Biochemist: The target is a bacterial L-2,4-diaminobutyric acid acetyltransferase: MESKVAEGLQLREPVLDDGKAVHDLISNCPPLDLNSTYNYFLLCSHFSETCVVGDQDSTILAFLSAYRLPKSPETLFVWQVAVDSALRGHGMAGRMLEEVLARPACHGVRYIETTVSPSNTSSRRFFERYAEKRQLGWHEETFLAEEQFGGEGHESEVLFRVGPF

The starting nanobody, numbered sequentially along its chain, is: EVQLVESGGGLVQPGGSLRLSCTASGMIYDDFTMGWYRQAPGNQRELAATILSGGSTYYADSVKGRFTISRDKNTVYLQMNSLKPEDTAVYYCHLYYREEGGSLNDYWGQGTQVTVSS

Predicted complex (target, then binder):
């Protein structure tokens, strides 16, 4: 059974004006943290070269936000990966990651890092499967302990590091 | 070993057009990126255009709307319209891929001169 929904989707760099649509997509993708609309405007403009939107007929159905670490530019940090429920199960997150890694802006990237809360099992599985499919090593460690969030009830953050490529 | 063979450079008046081509041979992997970088005298090499294996294209702002990159399997083309004196540079074909198991691989052509002069 071929996925016909995914065939019409185009991956591209976001532009400033995508920020609101990206915010709306994230708001419908629990358990992802919803940041301010302004944050998504900034990601879609200042970091456009390392972010991806999935666009189908002017509707934003997928989003990957990432940036190269300023002090370790061989590392791409992936912040959020969101896929509309209609597109899930079609490898869209992997397609977005491959797209951004192939861009000129990511030439020289040798590691992927991300952070996940322990309860976010879908993001954890995505990166584990990505590494396994490519026969890459991966490592995990505590990045931020729960108490560093000042009693807000925020889970710890686990750092995943995949590579080297 | 991967080899890149470029053609299409030359001398042209402002407003003119040129078409560059580059053919890659010796590829082991099917999933690779091709593109064009350029270098004017005294400057660093800079991206002009790139095209991913999936067909997505990326352009430097300075050439957007005037240059069009296209690809037929292992051959990449750069159609350069409305050429300006600032487009004068050596244009290098670039091929890039990541091997399974992590290695980054870059290949560059020898370069072809494009000169835009009245």
């Amino acid at each position: 059974m071929e996925s016909k929904v995914a065939e019409g989707l185009q991956l591209r760099e976001p532009v400033l004006d995508d920020g609101k649509a990206v915010h709306d997509l994230i708001s419908n993708c629990p358990p992802l943290d919803l940041n301010s609309t302004y944050n998504y405007f900034l990601l879609c403009s200042h970091f456009s070269e390392t972010c991806v939107v999935g666009d189908q007929d002017s509707t934003i159905l997928a989003f990957l936000s990432a940036y190269r670490l300023p002090k370790s530019p061989e590392t791409l940090f992936v912040w959020q990966v969101a896929v509309d429920s209609a597109l899930r199960g079609h490898g869209m997150a992997g397609r977005m990651l491959e797209e951004v890694l192939a861009r000129p802006a990511c030439h020289g990237v040798r590691y992927i890092e991300t952070t996940v809360s322990p309860s976010n099992t879908s993001s954890r599985r995505f990166f584990e499967r990505y590494a396994e499919k490519r026969q890459l090593g991966w490592h995990e460690e505590t990045f931020l302990a729960e108490e560093q969030f000042g009693g807000e009830g925020h889970e710890s953050e686990v750092l995943f590091r995949v590579g080297p490529f | 070993e991967v080899q890149l063979v470029e053609s299409g450079g030359g001398l042209v008046q402002p407003g003119g057009s040129l078409r560059l081509s580059c053919t890659a041979s010796g590829m082991i992997y099917d999933d690779f990126t091709m593109g064009w970088y350029r270098q004017a005298p005294g400057n660093q090499r800079e991206l002009a255009a790139t095209i991913l294996s999936g067909g997505s294209t990326y352009y430097a702002d300075s050439v957007k709307g005037r240059f069009t990159i296209s690809r037929d399997k292992n051959t990449v083309y750069l159609q350069m319209n409305s050429l300006k004196p600032e487009d004068t540079a050596v244009y290098y074909c670039h091929l890039y891929y990541r091997e399974e198991g992590g290695s980054l691989n870059d290949y560059w052509g020898q370069g072809t001169q494009v000169t835009v002069s009245s």

Structural biologist: All the structures, and the effects of each substitution, are computed rather than measured.

Biochemist: Tell me if G54S compromises predicted binding.

Structural biologist: It doesn't; it strengthens it in the model. Gly54 in CDR2 has no consistent contact, whereas serine hydrogen-bonds to the target's helical Glu99. Giving that carboxylate another donor probably explains the gain. This variant becomes the template for further substitutions.

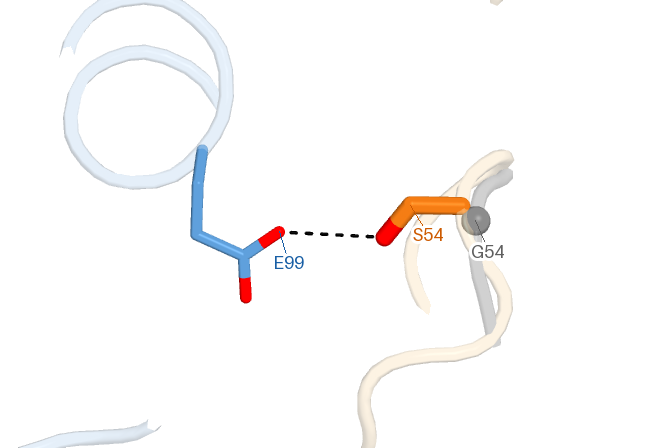
G54S beside the target's Glu99, with the old side chain gray, the new one orange and target residues blue. Here and below, any dashes link polar atoms that lie close in one sampled model; the discussion ignores those that don't recur across predictions.

Biochemist: Classify S103R as enhancing, reducing or neutral for predicted affinity.

Structural biologist: Neutral, by the prediction. Serine and arginine at this CDR3 position both just graze the target's Phe165, so the added charge seems to find no partner. The template keeps serine.

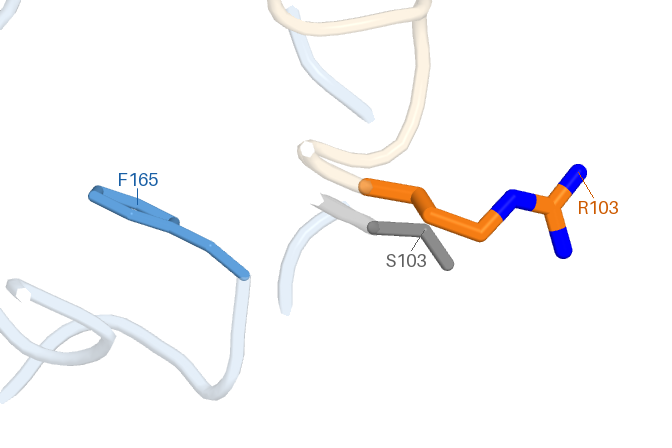
S103R near the target's Phe165.

Biochemist: Is modelled binding preserved, improved or reduced following R98S+G102N?

Structural biologist: Greatly reduced, and the variant cannot be placed reliably. In the template's CDR3, Arg98 hydrogen-bonds to the backbone of the target's Cys106 and Val109 and rests against Phe165, while Gly102 brushes Leu136 and Phe165. Serine probably lacks arginine's reach, and asparagine may constrain the loop, but their effects can't be separated.

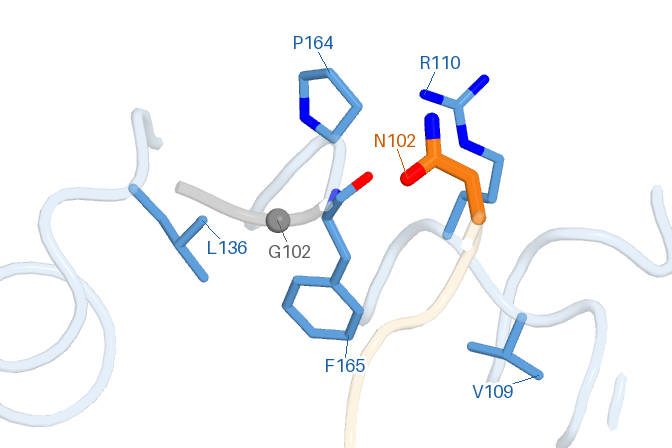
G102N, overlaid on the template's pose, near the target's Val109, Arg110, Leu136, Pro164 and Phe165.

Biochemist: Does G101D weaken binding in the model?

Structural biologist: Yes, predicted binding is weaker. Like glycine, aspartate at this CDR3 position only skims the target's Arg134 and Leu136, forming no salt bridge. The binder's Asp31 also moves away from the like-charged Glu98 of the target, so the contacts don't explain the loss.

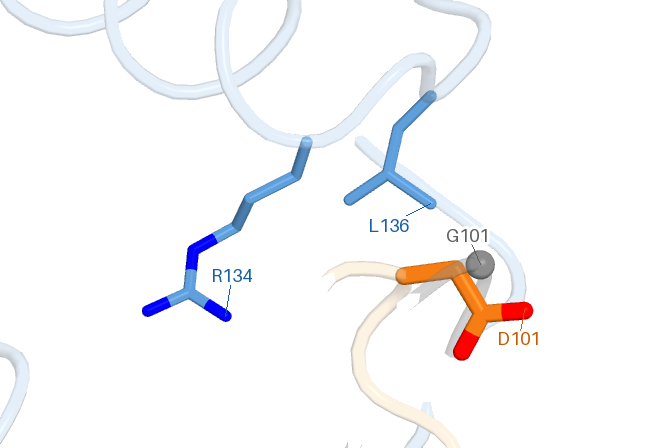
G101D near the target's Arg134 and Leu136.

Biochemist: How would you classify Y58D+H94L for predicted affinity?

Structural biologist: Strongly affinity-reducing, with no dependable modelled arrangement. Tyr58 in CDR2 lies against the target's Glu13 and Arg103 and hydrogen-bonds to Glu99 and Arg103; His94 in CDR3 only grazes the target's His107. Replacing the ring with an acid near glutamates looks costly, though H94L may contribute.

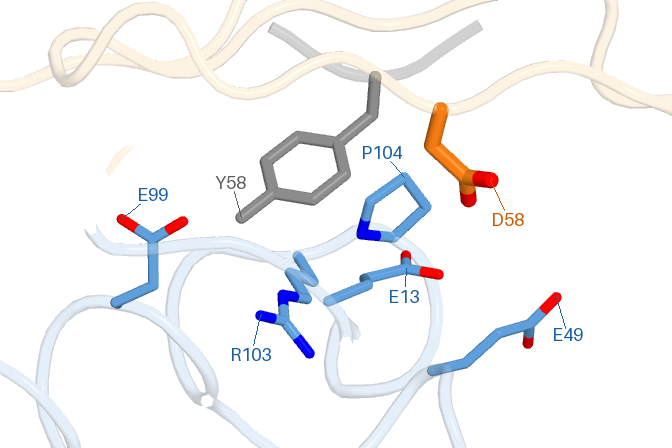
Y58D among the target's Glu13, Glu49, Glu99, Arg103 and Pro104.

Biochemist: After T50I, is predicted binding preserved, improved or reduced?

Structural biologist: Sharply reduced. Thr50 in CDR2 sits against the target's helical Pro104, and with isoleucine the complex becomes uncertain. A hydrophobic group might seem suited to proline, but the extra bulk may not fit, or the hydroxyl may matter.

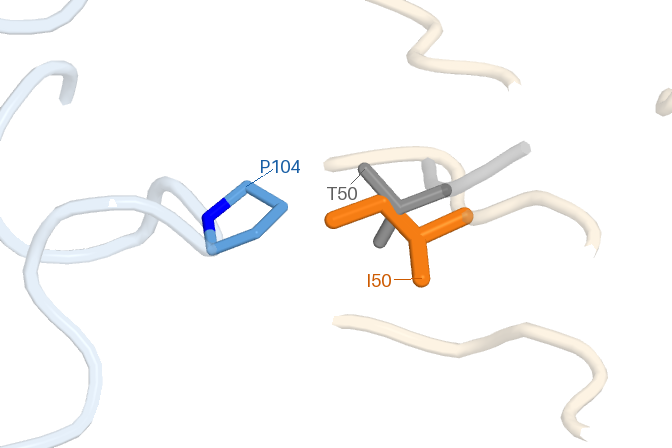
T50I beside the target's Pro104.

Biochemist: Tell me whether L104Y is expected to compromise binding.

Structural biologist: Yes, severely, and the model finds no trustworthy placement. In the template, Leu104 of CDR3 lightly touches the target's loop at His107, Gly108 and Val109. Such light contact hardly explains the loss, although this spot may be sensitive to side-chain shape.

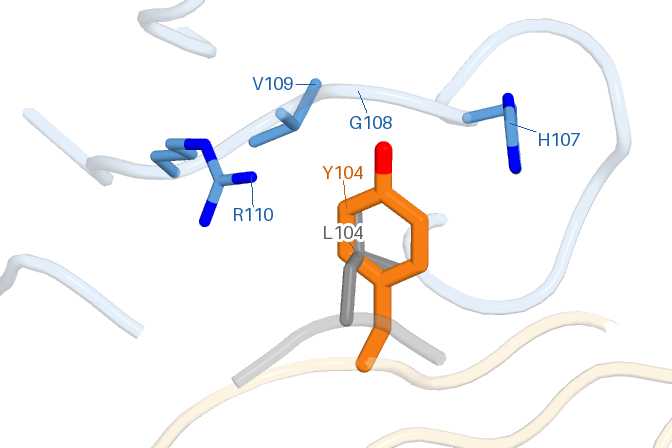
L104Y beside the target's His107, Gly108, Val109 and Arg110.

Biochemist: Is T33S+T50R predicted to enhance affinity, reduce it or be neutral?

Structural biologist: To reduce it greatly, leaving the docking unresolved. Thr33 in CDR1 just reaches the target's Ala102, while Thr50 meets Pro104. A long, charged arginine could crowd that proline, consistent with the isoleucine result, but T33S may share the blame.

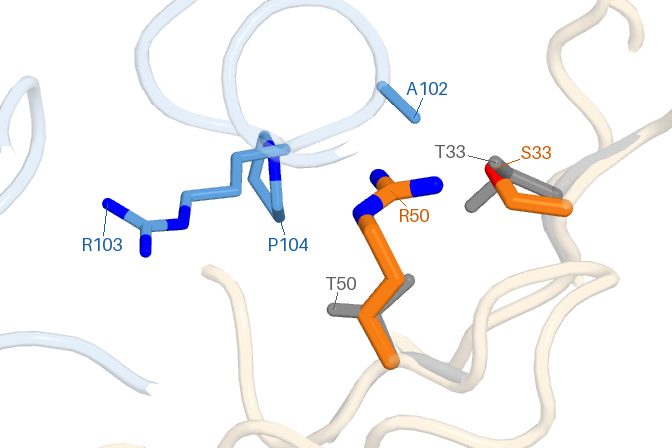
T33S+T50R, overlaid on the template's pose, near the target's Ala102, Arg103 and Pro104.

Biochemist: Does Y96N preserve, improve or reduce computed binding?

Structural biologist: It reduces it heavily, with no convincing complex predicted. Tyr96 in CDR3 hydrogen-bonds to the backbone of the target's Ala102 and Arg103 and leans on His107. Asparagine is also polar, but presumably too short to replace the ring and its hydroxyl.

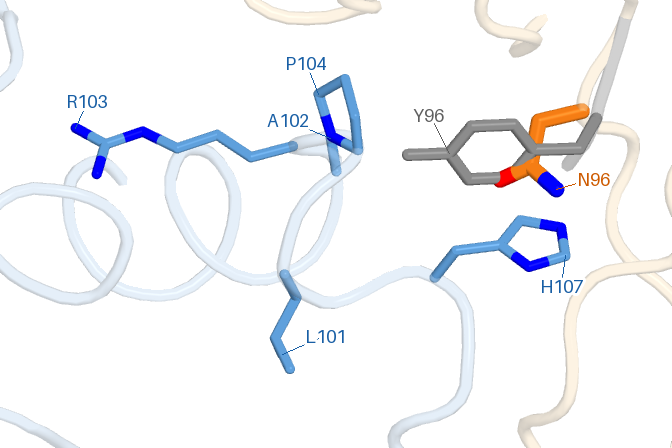
Y96N, overlaid on the template's pose, near the target's Leu101, Ala102, Arg103, Pro104 and His107.

Biochemist: Tell me if F32L+G101D compromises modelled binding.

Structural biologist: It doesn't; predicted binding strengthens, making this the new template. Neither phenylalanine nor leucine at CDR1 position 32 contacts the target consistently, and the binder's Asp101 only skims Arg134, Gln135 and Leu136.

The changes lie elsewhere in CDR3. Arg98 trades its backbone hydrogen bonds for a salt bridge with the target's Glu98, despite nearing the positive Arg134. Leu104 settles against the target's Phe165, and Asp106 stops resting on His107. Since G101D alone scores as a loss, F32L appears to make the difference, perhaps by repositioning CDR3, though it may need the aspartate to do so.

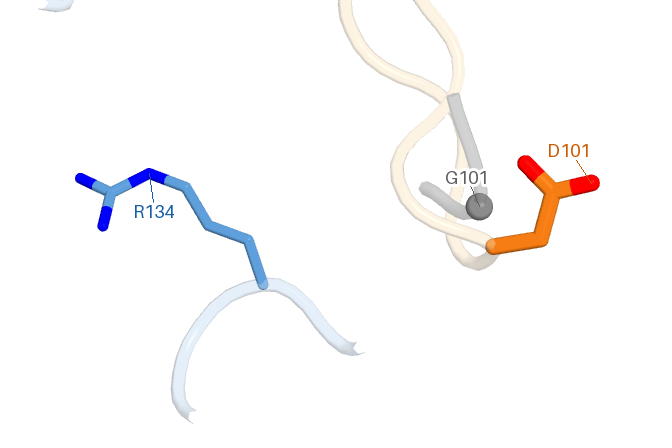
G101D near the target's Arg134.

Biochemist: Classify L52N+S103W by its predicted effect on affinity.

Structural biologist: Strongly affinity-reducing, and its position on the target is unclear. Leu52 in CDR2 covers the target's Glu99 and Ala102, and the template's Ser103 now rests on Phe165. Asparagine gives up hydrophobic surface and tryptophan adds rigid bulk; either could be responsible.

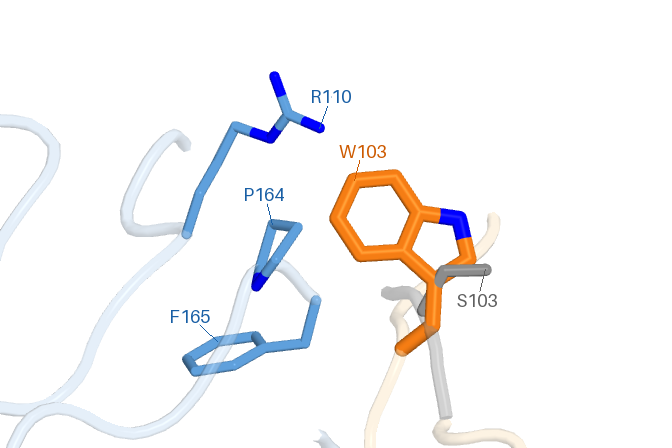
S103W, overlaid on the template's pose, near the target's Arg110, Pro164 and Phe165.

Biochemist: Is predicted binding preserved, improved or reduced following E100D+L104I?

Structural biologist: Greatly reduced, although both CDR3 substitutions are conservative. Either acid at position 100 only brushes the target around Gln135. Isoleucine at 104 lies against the target's Arg110 instead of Phe165, while the binder's Arg98 shifts onto Phe165 and loses its salt bridge to Glu98. That rearrangement may be the cost, but neither substitution is isolated.

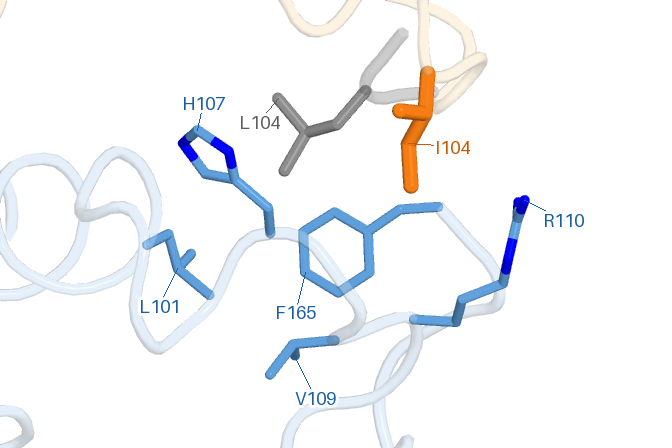
L104I among the target's Leu101, His107, Val109, Arg110 and Phe165.

Biochemist: Is T33A expected to compromise binding?

Structural biologist: No, predicted binding improves, and the template takes alanine. Both residues just touch the target's Ala102, but the binder's Leu32 now nestles against it, and Leu52 shifts from the target's Glu99 to Arg103. Asp30 replaces Asp31 as the binder's acid near Glu98. The smaller side chain may let its neighbours settle closer.

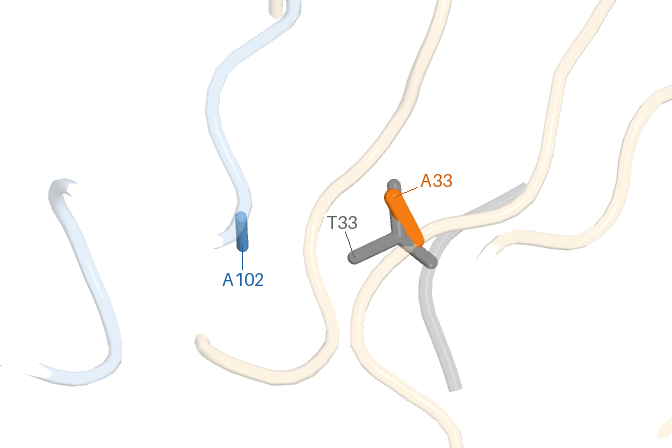
T33A beside the target's Ala102.

Biochemist: Where does Y58N fall for predicted affinity: enhancing, reducing or neutral?

Structural biologist: Reducing, by a large computed margin. The template's Tyr58 spreads across the target's Glu13, Arg103 and Pro104 and hydrogen-bonds to Arg103. Asparagine merely grazes Glu13 and Pro104. Since it is uncharged, losing the ring and its reach seems sufficient to do the damage.

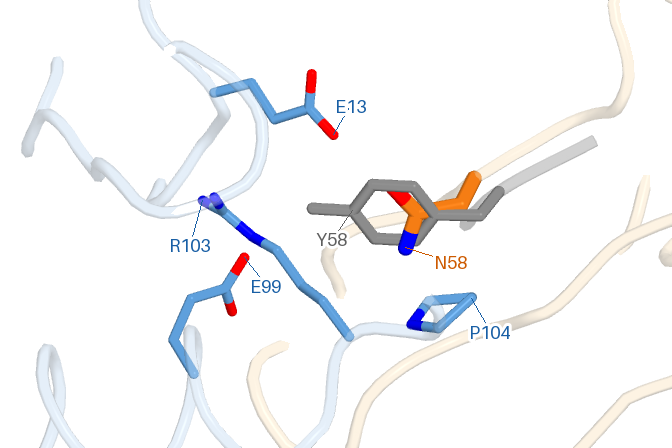
Y58N among the target's Glu13, Glu99, Arg103 and Pro104.

Biochemist: On this template, is modelled binding preserved, improved or reduced by Y96N?

Structural biologist: Again greatly reduced. Here Tyr96 rests on the target's His107 without its earlier hydrogen bonds, and asparagine only brushes Ala102. The binder's Asp30 leaves the target's Glu98, but that evidently doesn't compensate. The ring itself probably matters.

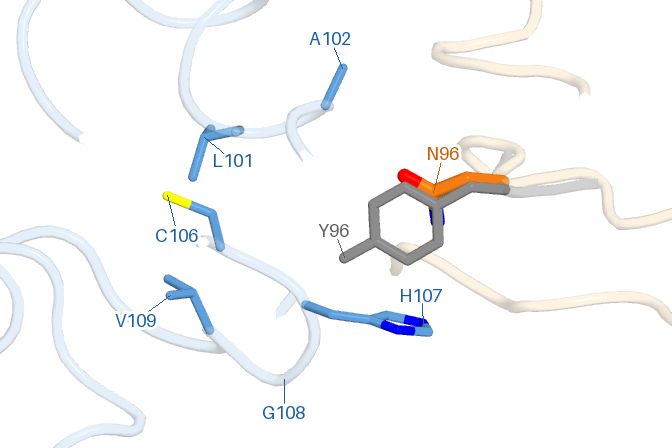
Y96N near the target's Leu101, Ala102, Cys106, His107, Gly108 and Val109.

Biochemist: Which design comes out best overall?

Structural biologist: The one carrying F32L+T33A+G54S+G101D, which has a confidently modelled interface and far better predicted binding than the starting nanobody. Its sequence is: EVQLVESGGGLVQPGGSLRLSCTASGMIYDDLAMGWYRQAPGNQRELAATILSSGSTYYADSVKGRFTISRDKNTVYLQMNSLKPEDTAVYYCHLYYREEDGSLNDYWGQGTQVTVSS

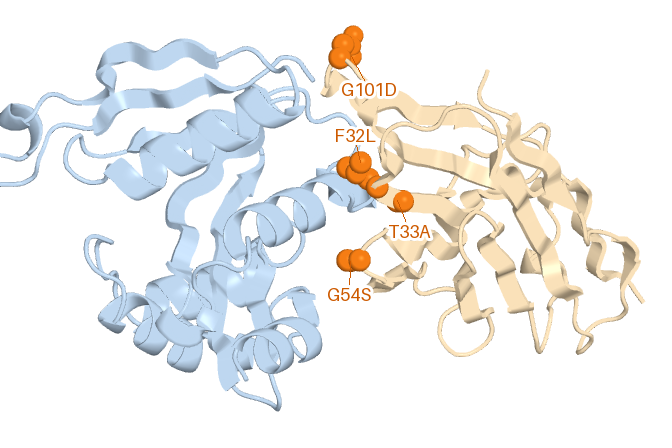
The final complex, with the target pale blue, the binder pale orange and side chains that differ from the start as orange spheres.

Biochemist: What does this target want from a binder?

Structural biologist: The predictions favor close coverage of the target's stretch from Glu98 to His107. The binder's Tyr58 spans Arg103 and Pro104, and Tyr96 meets His107. Leu32 and Leu52 provide hydrophobic cover for Ala102, while framework Leu47 and compact Thr50 meet Pro104, with small Ala33 near Ala102.

For the target's acids, the models favor hydroxyl donors, Ser54 and Ser56, at Glu99, and a long positive side chain, Arg98, at Glu98. The binder's Leu104 suits the target's Phe165.

The predictions argue against shortening either of those tyrosines, enlarging Thr50 or reshaping Leu104. Replacing Arg98 or Leu52 also looks risky, though that evidence comes only from paired substitutions. Asp101 is favored only alongside Leu32.